Student: The target is a DUF427 domain-containing protein from Rhodospirillales: MTDESHRAEISMAGEPYVAKVAGVTVARSDRAMVLEEVYGEKSYPPVIYFPREDVAAESLQPTDHHSHCPIKGDASYFTVKADGEALENAAWTYPQPLPQAAAVKGYVAFYPDKVIVERA

The starting nanobody, numbered sequentially along its chain, is: QVQLQESGGGTVQPGGSLKLSCSAAPEFMAFVKVVGWFRQAPGQEREFVAGIVMRDGTTYYADSVKGRFTISRDNAMNAVYLQMNSVKAEDTAVYYCAAKFELNLKFREKDFDYWGQGTQVTVSS

This is the structural model for those sequences.
Amino acid sequence: MTDESHRAEISMAGEPYVAKVAGVTVARSDRAMVLEEVYGEKSYPPVIYFPREDVAAESLQPTDHHSHCPIKGDASYFTVKADGEALENAAWTYPQPLPQAAAVKGYVAFYPDKVIVERA
Amino acid sequence: QVQLQESGGGTVQPGGSLKLSCSAAPEFMAFVKVVGWFRQAPGQEREFVAGIVMRDGTTYYADSVKGRFTISRDNAMNAVYLQMNSVKAEDTAVYYCAAKFELNLKFREKDFDYWGQGTQVTVSS
Repeated sequence: MTDESHRAEISMAGEPYVAKVAGVTVARSDRAMVLEEVYGEKSYPPVIYFPREDVAAESLQPTDHHSHCPIKGDASYFTVKADGEALENAAWTYPQPLPQAAAVKGYVAFYPDKVIVERA
Repeated sequence: QVQLQESGGGTVQPGGSLKLSCSAAPEFMAFVKVVGWFRQAPGQEREFVAGIVMRDGTTYYADSVKGRFTISRDNAMNAVYLQMNSVKAEDTAVYYCAAKFELNLKFREKDFDYWGQGTQVTVSS
């Protein structure tokens, strides 16, 4: 179900991105996607999504936390580990997204206040 | 579509406790700077209850709930809680979670941009 007031659009970032914890790279991708979300007349800041295979597998520990978005589906979460740091529930993924989020099925995104995501 | 989802409402005895939750999708919560709980009893205006600054966890309370209610957040900052202890009949209201992307310490209803649908709390006497 798509509500005109709440929508998401996904596109290729078109340039390389990295995600870092305390200076340690936990993800690097030339295939990152950008998710842009609008609610009414208000836009959210864009979110960078990394293909799962471009995220260091040892950096992600699944947790029992879940959340729901009415247009993207159910998110699952990971603790992000690097360099002795463990950032609880600092990353998420949509394993079975709703149609508007289909292009990022299984991709991983990070909370920006815990994980630095920037152009490489 | 509702960005914020409240849960945990229900009936509680005077002197009892209840925990309300407010959550949203991570893309939304990632950019929220301030979350507030408000309440509205029949015949009254919606009033501020408690607020939290997401970045540093600083909390603010209405005088009527200080010492009885605690606002908190989880480590992922994708959920905010209102722990209601020592509840009184006057706490009966619909409780609303509200959020804004701007960091400011204004806690009027009009200062918040996003609202949940509310959850009923009833203190039975």

Tutor: All structures and binding changes here come from computer predictions, not measurements.

Student: The first trial is p.Asp113Arg. The binder's Asp113, in CDR3, forms a salt bridge with target Lys42. Is the change harmful or helpful?

Tutor: Very harmful, apparently: the prediction finds no reliable binding arrangement. Arginine puts a positive charge beside lysine, probably turning attraction into repulsion. The starting design remains the running best.

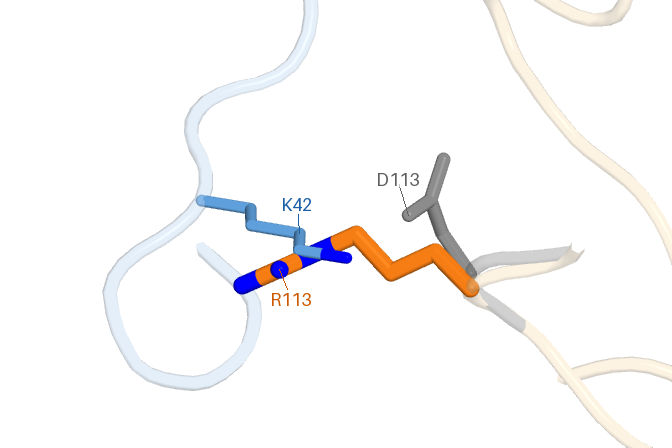
The p.Asp113Arg variant is overlaid on the earlier pose near Lys42, with the old side chain gray, the new one orange and the target blue. Here and below, any dashes link polar atoms that lie close in one sampled model; the description keeps to bonds found in a majority of the models.

Student: The binder's Phe101, also in CDR3, rests against target Tyr44. Does p.Phe101Met help or hurt?

Tutor: Neither, as modelled, so it is not kept. Methionine touches target Tyr44 and Pro45, suggesting that a flexible hydrophobic chain can stand in for the ring.

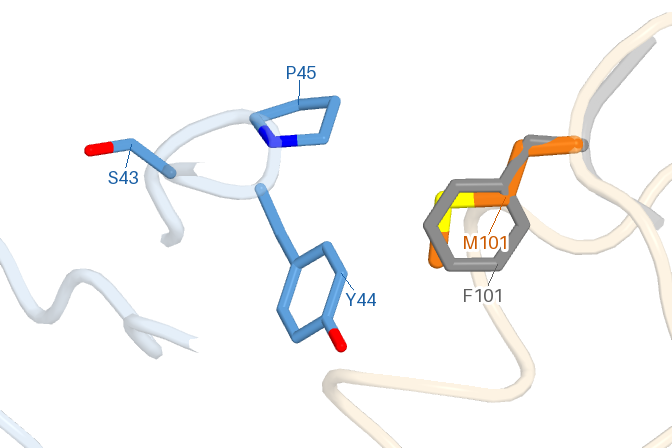
The p.Phe101Met change is shown with target Ser43, Tyr44 and Pro45.

Student: Evaluate p.Tyr114Trp, where the CDR3 tyrosine lies against target Tyr39 and Lys42: better binder, worse, or equivalent?

Tutor: A better predicted binder, and the new running best. Tryptophan keeps both contacts and reaches target Tyr44, plausibly because its larger ring covers more surface. Elsewhere, binder Glu27 also meets Tyr44, while binder Phe31 leaves target Pro112.

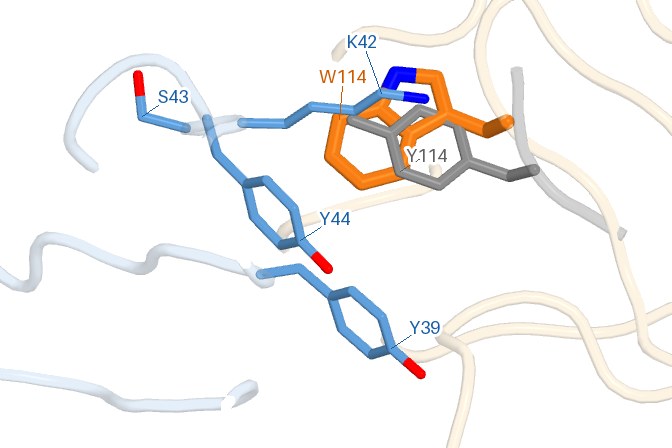
The p.Tyr114Trp change is shown with target Tyr39, Lys42, Ser43 and Tyr44.

Student: Glu27, in CDR1, forms a salt bridge with target Lys72, hydrogen-bonds to Tyr49, Trp92 and Tyr94, and touches Tyr44 and Val47, though it sits near the negative Glu37. After p.Glu27Leu, does predicted binding go down?

Tutor: Yes, sharply, with no dependable placement on the target. Leucine may fit this site too poorly to compensate for the polar bonds it gives up, but that does not show those bonds are essential. Glutamate stays.

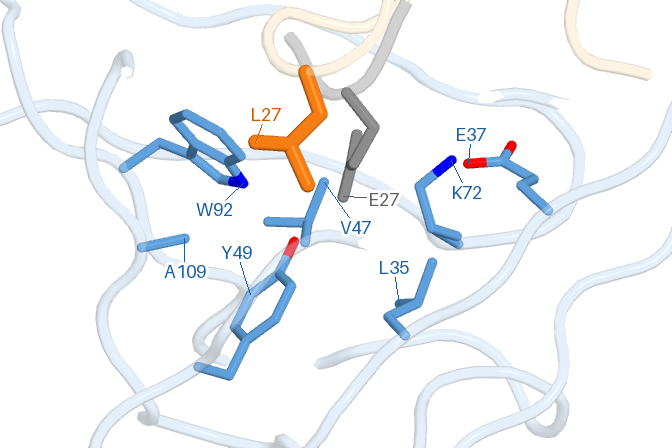
The p.Glu27Leu variant is overlaid on the earlier pose near target Glu37, Val47, Tyr49, Lys72 and Trp92.

Student: Binder Trp114 now contacts target Tyr39, Lys42 and Tyr44. Is p.Trp114Val harmful or helpful?

Tutor: Harmful, the prediction suggests. Valine only grazes Tyr44, and neighboring binder Asp113 loses a backbone hydrogen bond to Lys42. Valine seems too short to span this patch, so tryptophan remains.

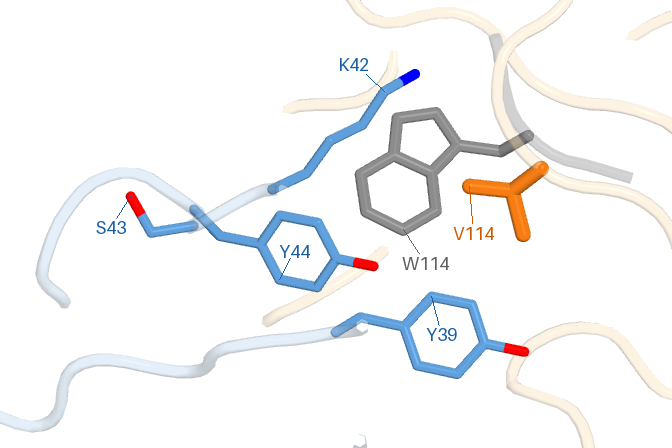
The p.Trp114Val change is shown with target Tyr39, Lys42, Ser43 and Tyr44.

Student: Phe31, in CDR1, sits against target Pro45 and Val47. Does p.Phe31Leu help or hurt?

Tutor: It hurts predicted binding badly and is dropped. No credible complex emerges. Leucine is also hydrophobic, so the ring's size or flat shape probably matters.

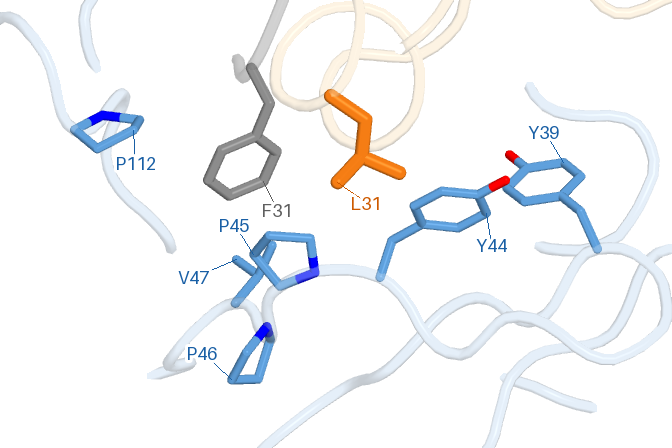
The p.Phe31Leu change is shown with target Tyr44, Pro45, Val47 and Pro112.

Student: Pro26, in CDR1, nestles against target Tyr77, Trp92 and Tyr111. Does p.Pro26Trp make a better, worse or equivalent binder?

Tutor: A far worse one, computationally, with no trustworthy pose. Proline's compact ring suits aromatic faces and restrains the loop. Tryptophan likely crowds the site and removes that restraint, so proline stays.

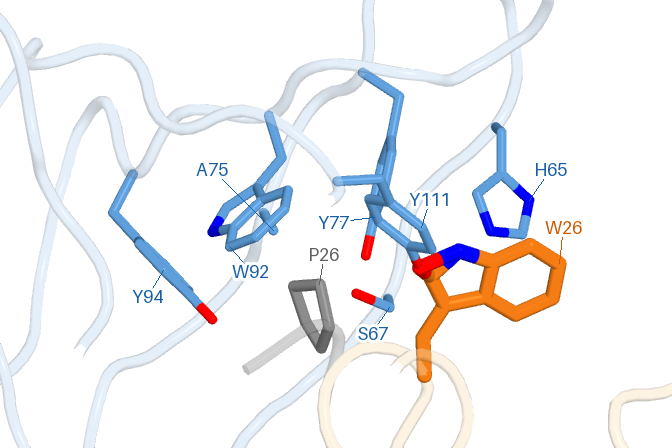
The p.Pro26Trp change is shown with target Tyr77, Trp92 and Tyr111.

Student: Binder Phe101 still touches target Tyr44. With p.Phe101Leu, does predicted binding fall?

Tutor: No, it rises instead, and leucine joins Trp114 in the running best. It still touches Tyr44, while binder Gln1 gains contact with target Asp3 and binder Glu27 leaves Tyr44. A compact side chain may settle more easily here, though the contacts do not clearly explain the gain.

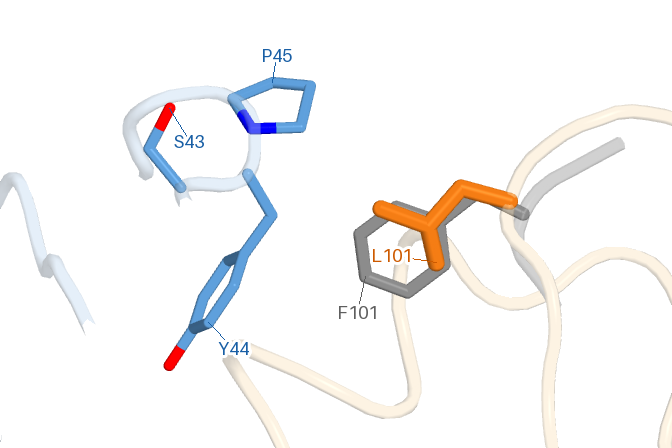
The p.Phe101Leu change is shown with target Ser43, Tyr44 and Pro45.

Student: The next trial repeats p.Phe31Leu with Leu101 present. The phenylalanine still meets target Pro45 and Val47. Harmful or helpful?

Tutor: Again very harmful in the prediction, and not kept. This time there is a pose: leucine touches target Tyr44 and Pro45 but misses Val47. Hydrogen bonds from binder Gln3 to Tyr44 and binder Asp113 to Lys42 disappear too, suggesting the ring helps seat the wider interface.

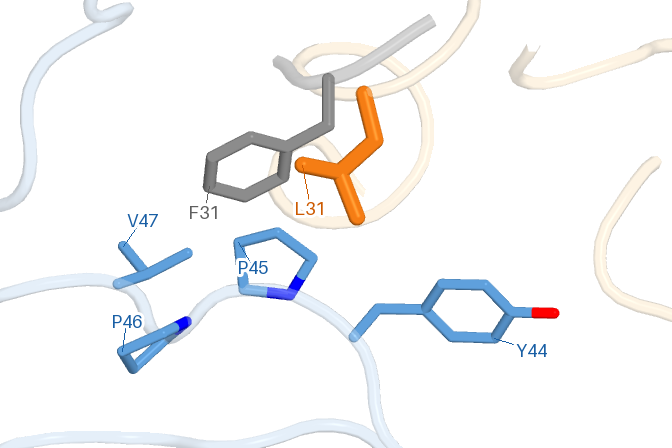
The p.Phe31Leu change is shown with target Tyr44, Pro45, Pro46 and Val47.

Student: At that same contact with target Pro45 and Val47, does p.Phe31Lys help or hurt?

Tutor: It hurts greatly in the model, leaving the binder's placement uncertain. Lysine lacks the ring and brings a charge to a nonpolar patch, where shedding water is probably costly. Phenylalanine stays.

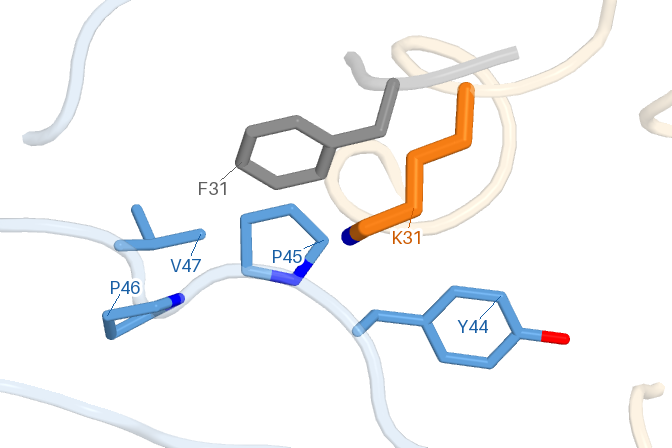
The p.Phe31Lys change is shown with target Tyr44, Pro45, Pro46 and Val47.

Student: Evaluate p.Phe28Lys, which replaces a CDR1 ring lying against target Tyr44: better, worse or equivalent?

Tutor: Predicted to be far worse, without a convincing binding mode, so it is discarded. Losing the aromatic contact could be responsible, as could adding a charge; this trial cannot separate them.

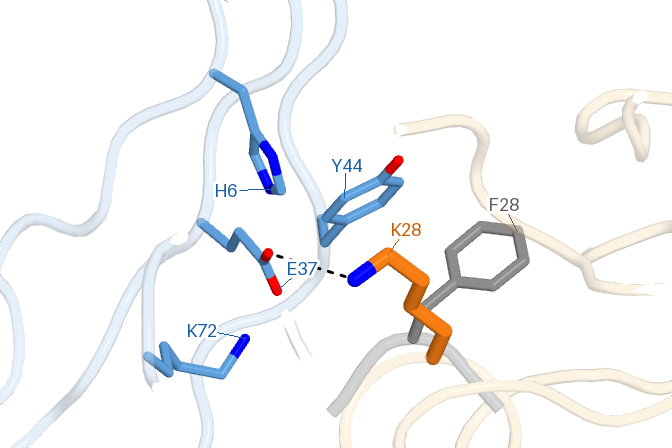
The p.Phe28Lys change is shown with target His6, Glu37, Tyr44 and Lys72.

Student: Ala30, in CDR1, touches target Tyr111 and Pro112. Does expected binding drop after p.Ala30Phe?

Tutor: Yes, steeply, and no reliable complex forms in the model. Alanine's methyl group already reaches the target, so there is probably no room for a ring. Alanine stays.

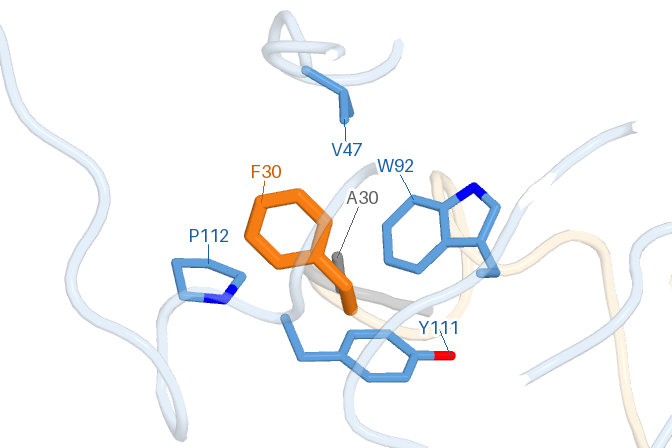
The p.Ala30Phe change is shown with target Val47, Trp92, Tyr111 and Pro112.

Student: Binder Glu27, still near target Glu37, has its salt bridge to Lys72, hydrogen bonds to Tyr49 and Tyr94, and contacts with Val47 and Trp92. Is p.Glu27Pro harmful or helpful?

Tutor: Helpful, apparently: predicted binding improves, and Pro27 enters the running best. The side-chain polar bonds go, but proline fits against target Tyr44, Val47 and Trp92, and binder Pro26 gains a backbone hydrogen bond to Lys72. Binder Phe31 also trades Val47 for Pro112. Leucine removes the charge near Glu37 too, yet fares badly, so proline's compact shape and backbone restraint are the likelier explanation.

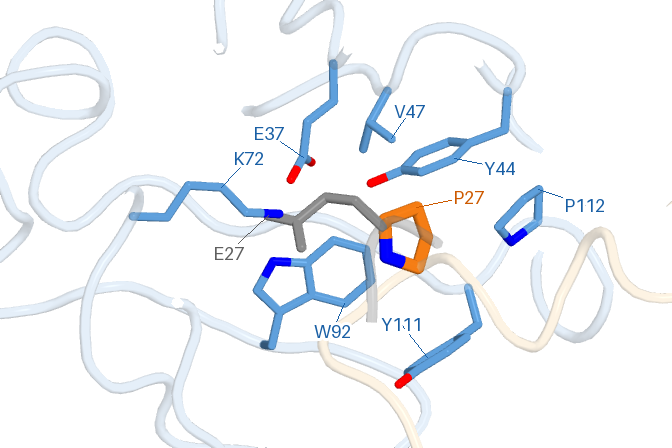
The p.Glu27Pro change is shown with target Glu37, Tyr44, Val47, Lys72 and Trp92.

Student: Binder Trp114 now lies against target Tyr39 and Lys42. Does going back with p.Trp114Tyr help or hurt?

Tutor: It hurts predicted binding, so tryptophan is retained. Tyrosine keeps Lys42 but loses Tyr39. Binder Asp113 swaps its backbone hydrogen bond to Lys42 for a salt bridge, which seemingly cannot make up for the smaller ring.

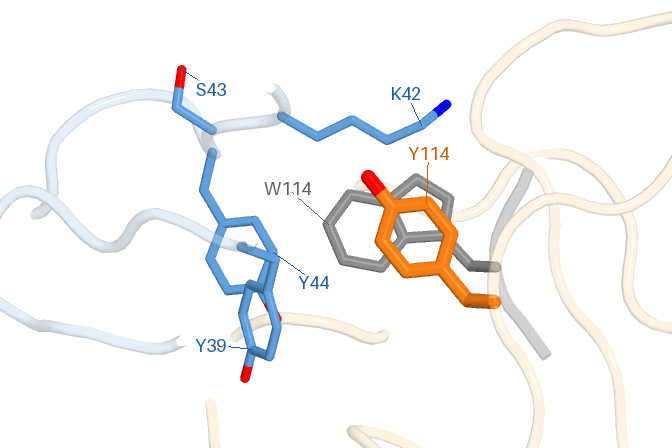
The p.Trp114Tyr change is shown with target Tyr39, Lys42, Ser43 and Tyr44.

Student: Binder Pro26 contacts target Tyr77, Trp92 and Tyr111, and its backbone bonds to Lys72. Is p.Pro26Leu better, worse or equivalent?

Tutor: Far worse as computed, with no dependable pose, so proline remains. Both leucine and tryptophan fare poorly here, suggesting that hydrophobicity cannot replace proline's shape and rigidity.

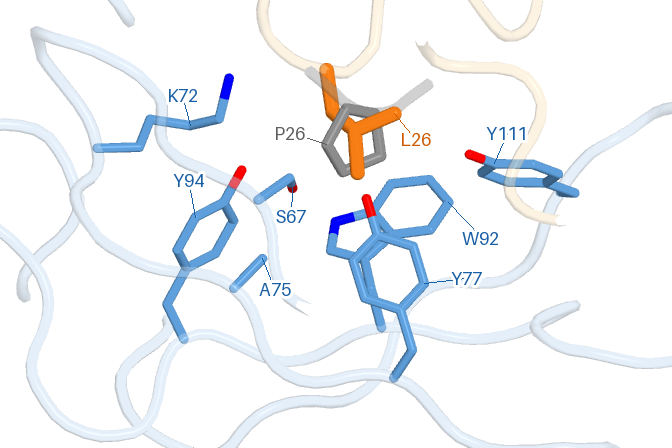
The p.Pro26Leu change is shown with target Lys72, Tyr77, Trp92 and Tyr111.

Student: Binder Leu101 now only brushes target Ser43 and Tyr44. After p.Leu101Tyr, does predicted binding go down?

Tutor: Yes, it does, and leucine stays. Tyrosine merely skims those residues and Pro45. Binder Pro26 loses its bond to target Lys72, and binder Pro27 leaves Tyr44 while meeting Tyr111. The larger ring may nudge CDR1 out of place while adding little itself.

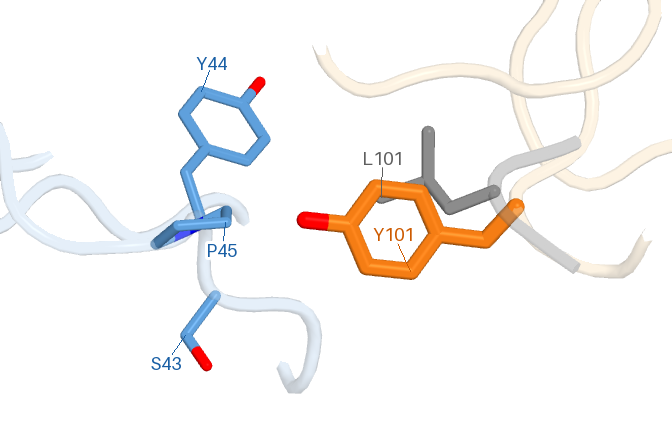
The p.Leu101Tyr change is shown with target Ser43, Tyr44 and Pro45.

Student: Which design is best overall?

Tutor: The one carrying p.Tyr114Trp, p.Phe101Leu and p.Glu27Pro. Its modelled interface is confident, and it is predicted to bind far better than the start.

Its sequence is: QVQLQESGGGTVQPGGSLKLSCSAAPPFMAFVKVVGWFRQAPGQEREFVAGIVMRDGTTYYADSVKGRFTISRDNAMNAVYLQMNSVKAEDTAVYYCAAKLELNLKFREKDFDWWGQGTQVTVSS

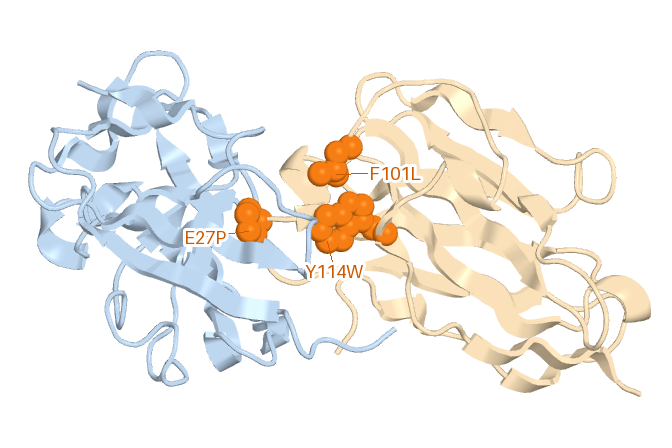
The final complex shows the target in pale blue, the binder in pale orange and the changed side chains as orange spheres.

Student: What does this target want from a binder?

Tutor: The predictions favor a closely fitted CDR1. Binder Pro26 and Pro27 supply compact, rigid rings against the target surface formed by Tyr44, Val47, Tyr77, Trp92 and Tyr111. Phe28 and Phe31 supply aromatic rings around target Tyr44 and Pro45, and Ala30 stays small beside target Pro112.

In CDR3, they favor a broad tryptophan at 114 against target Tyr39 and Lys42, a modest leucine at 101, and aspartate over arginine at 113. Binder framework residues 3, 25 and 75 to 78 also touch the target, but their preferences are untested.

The predictions argue against positive charge at binder positions 28, 31 and 113, extra bulk at 26 and 30, and smaller side chains at 114. They also disfavor leucine at 26, 27 and 31, where the right shape appears to matter more than hydrophobicity alone.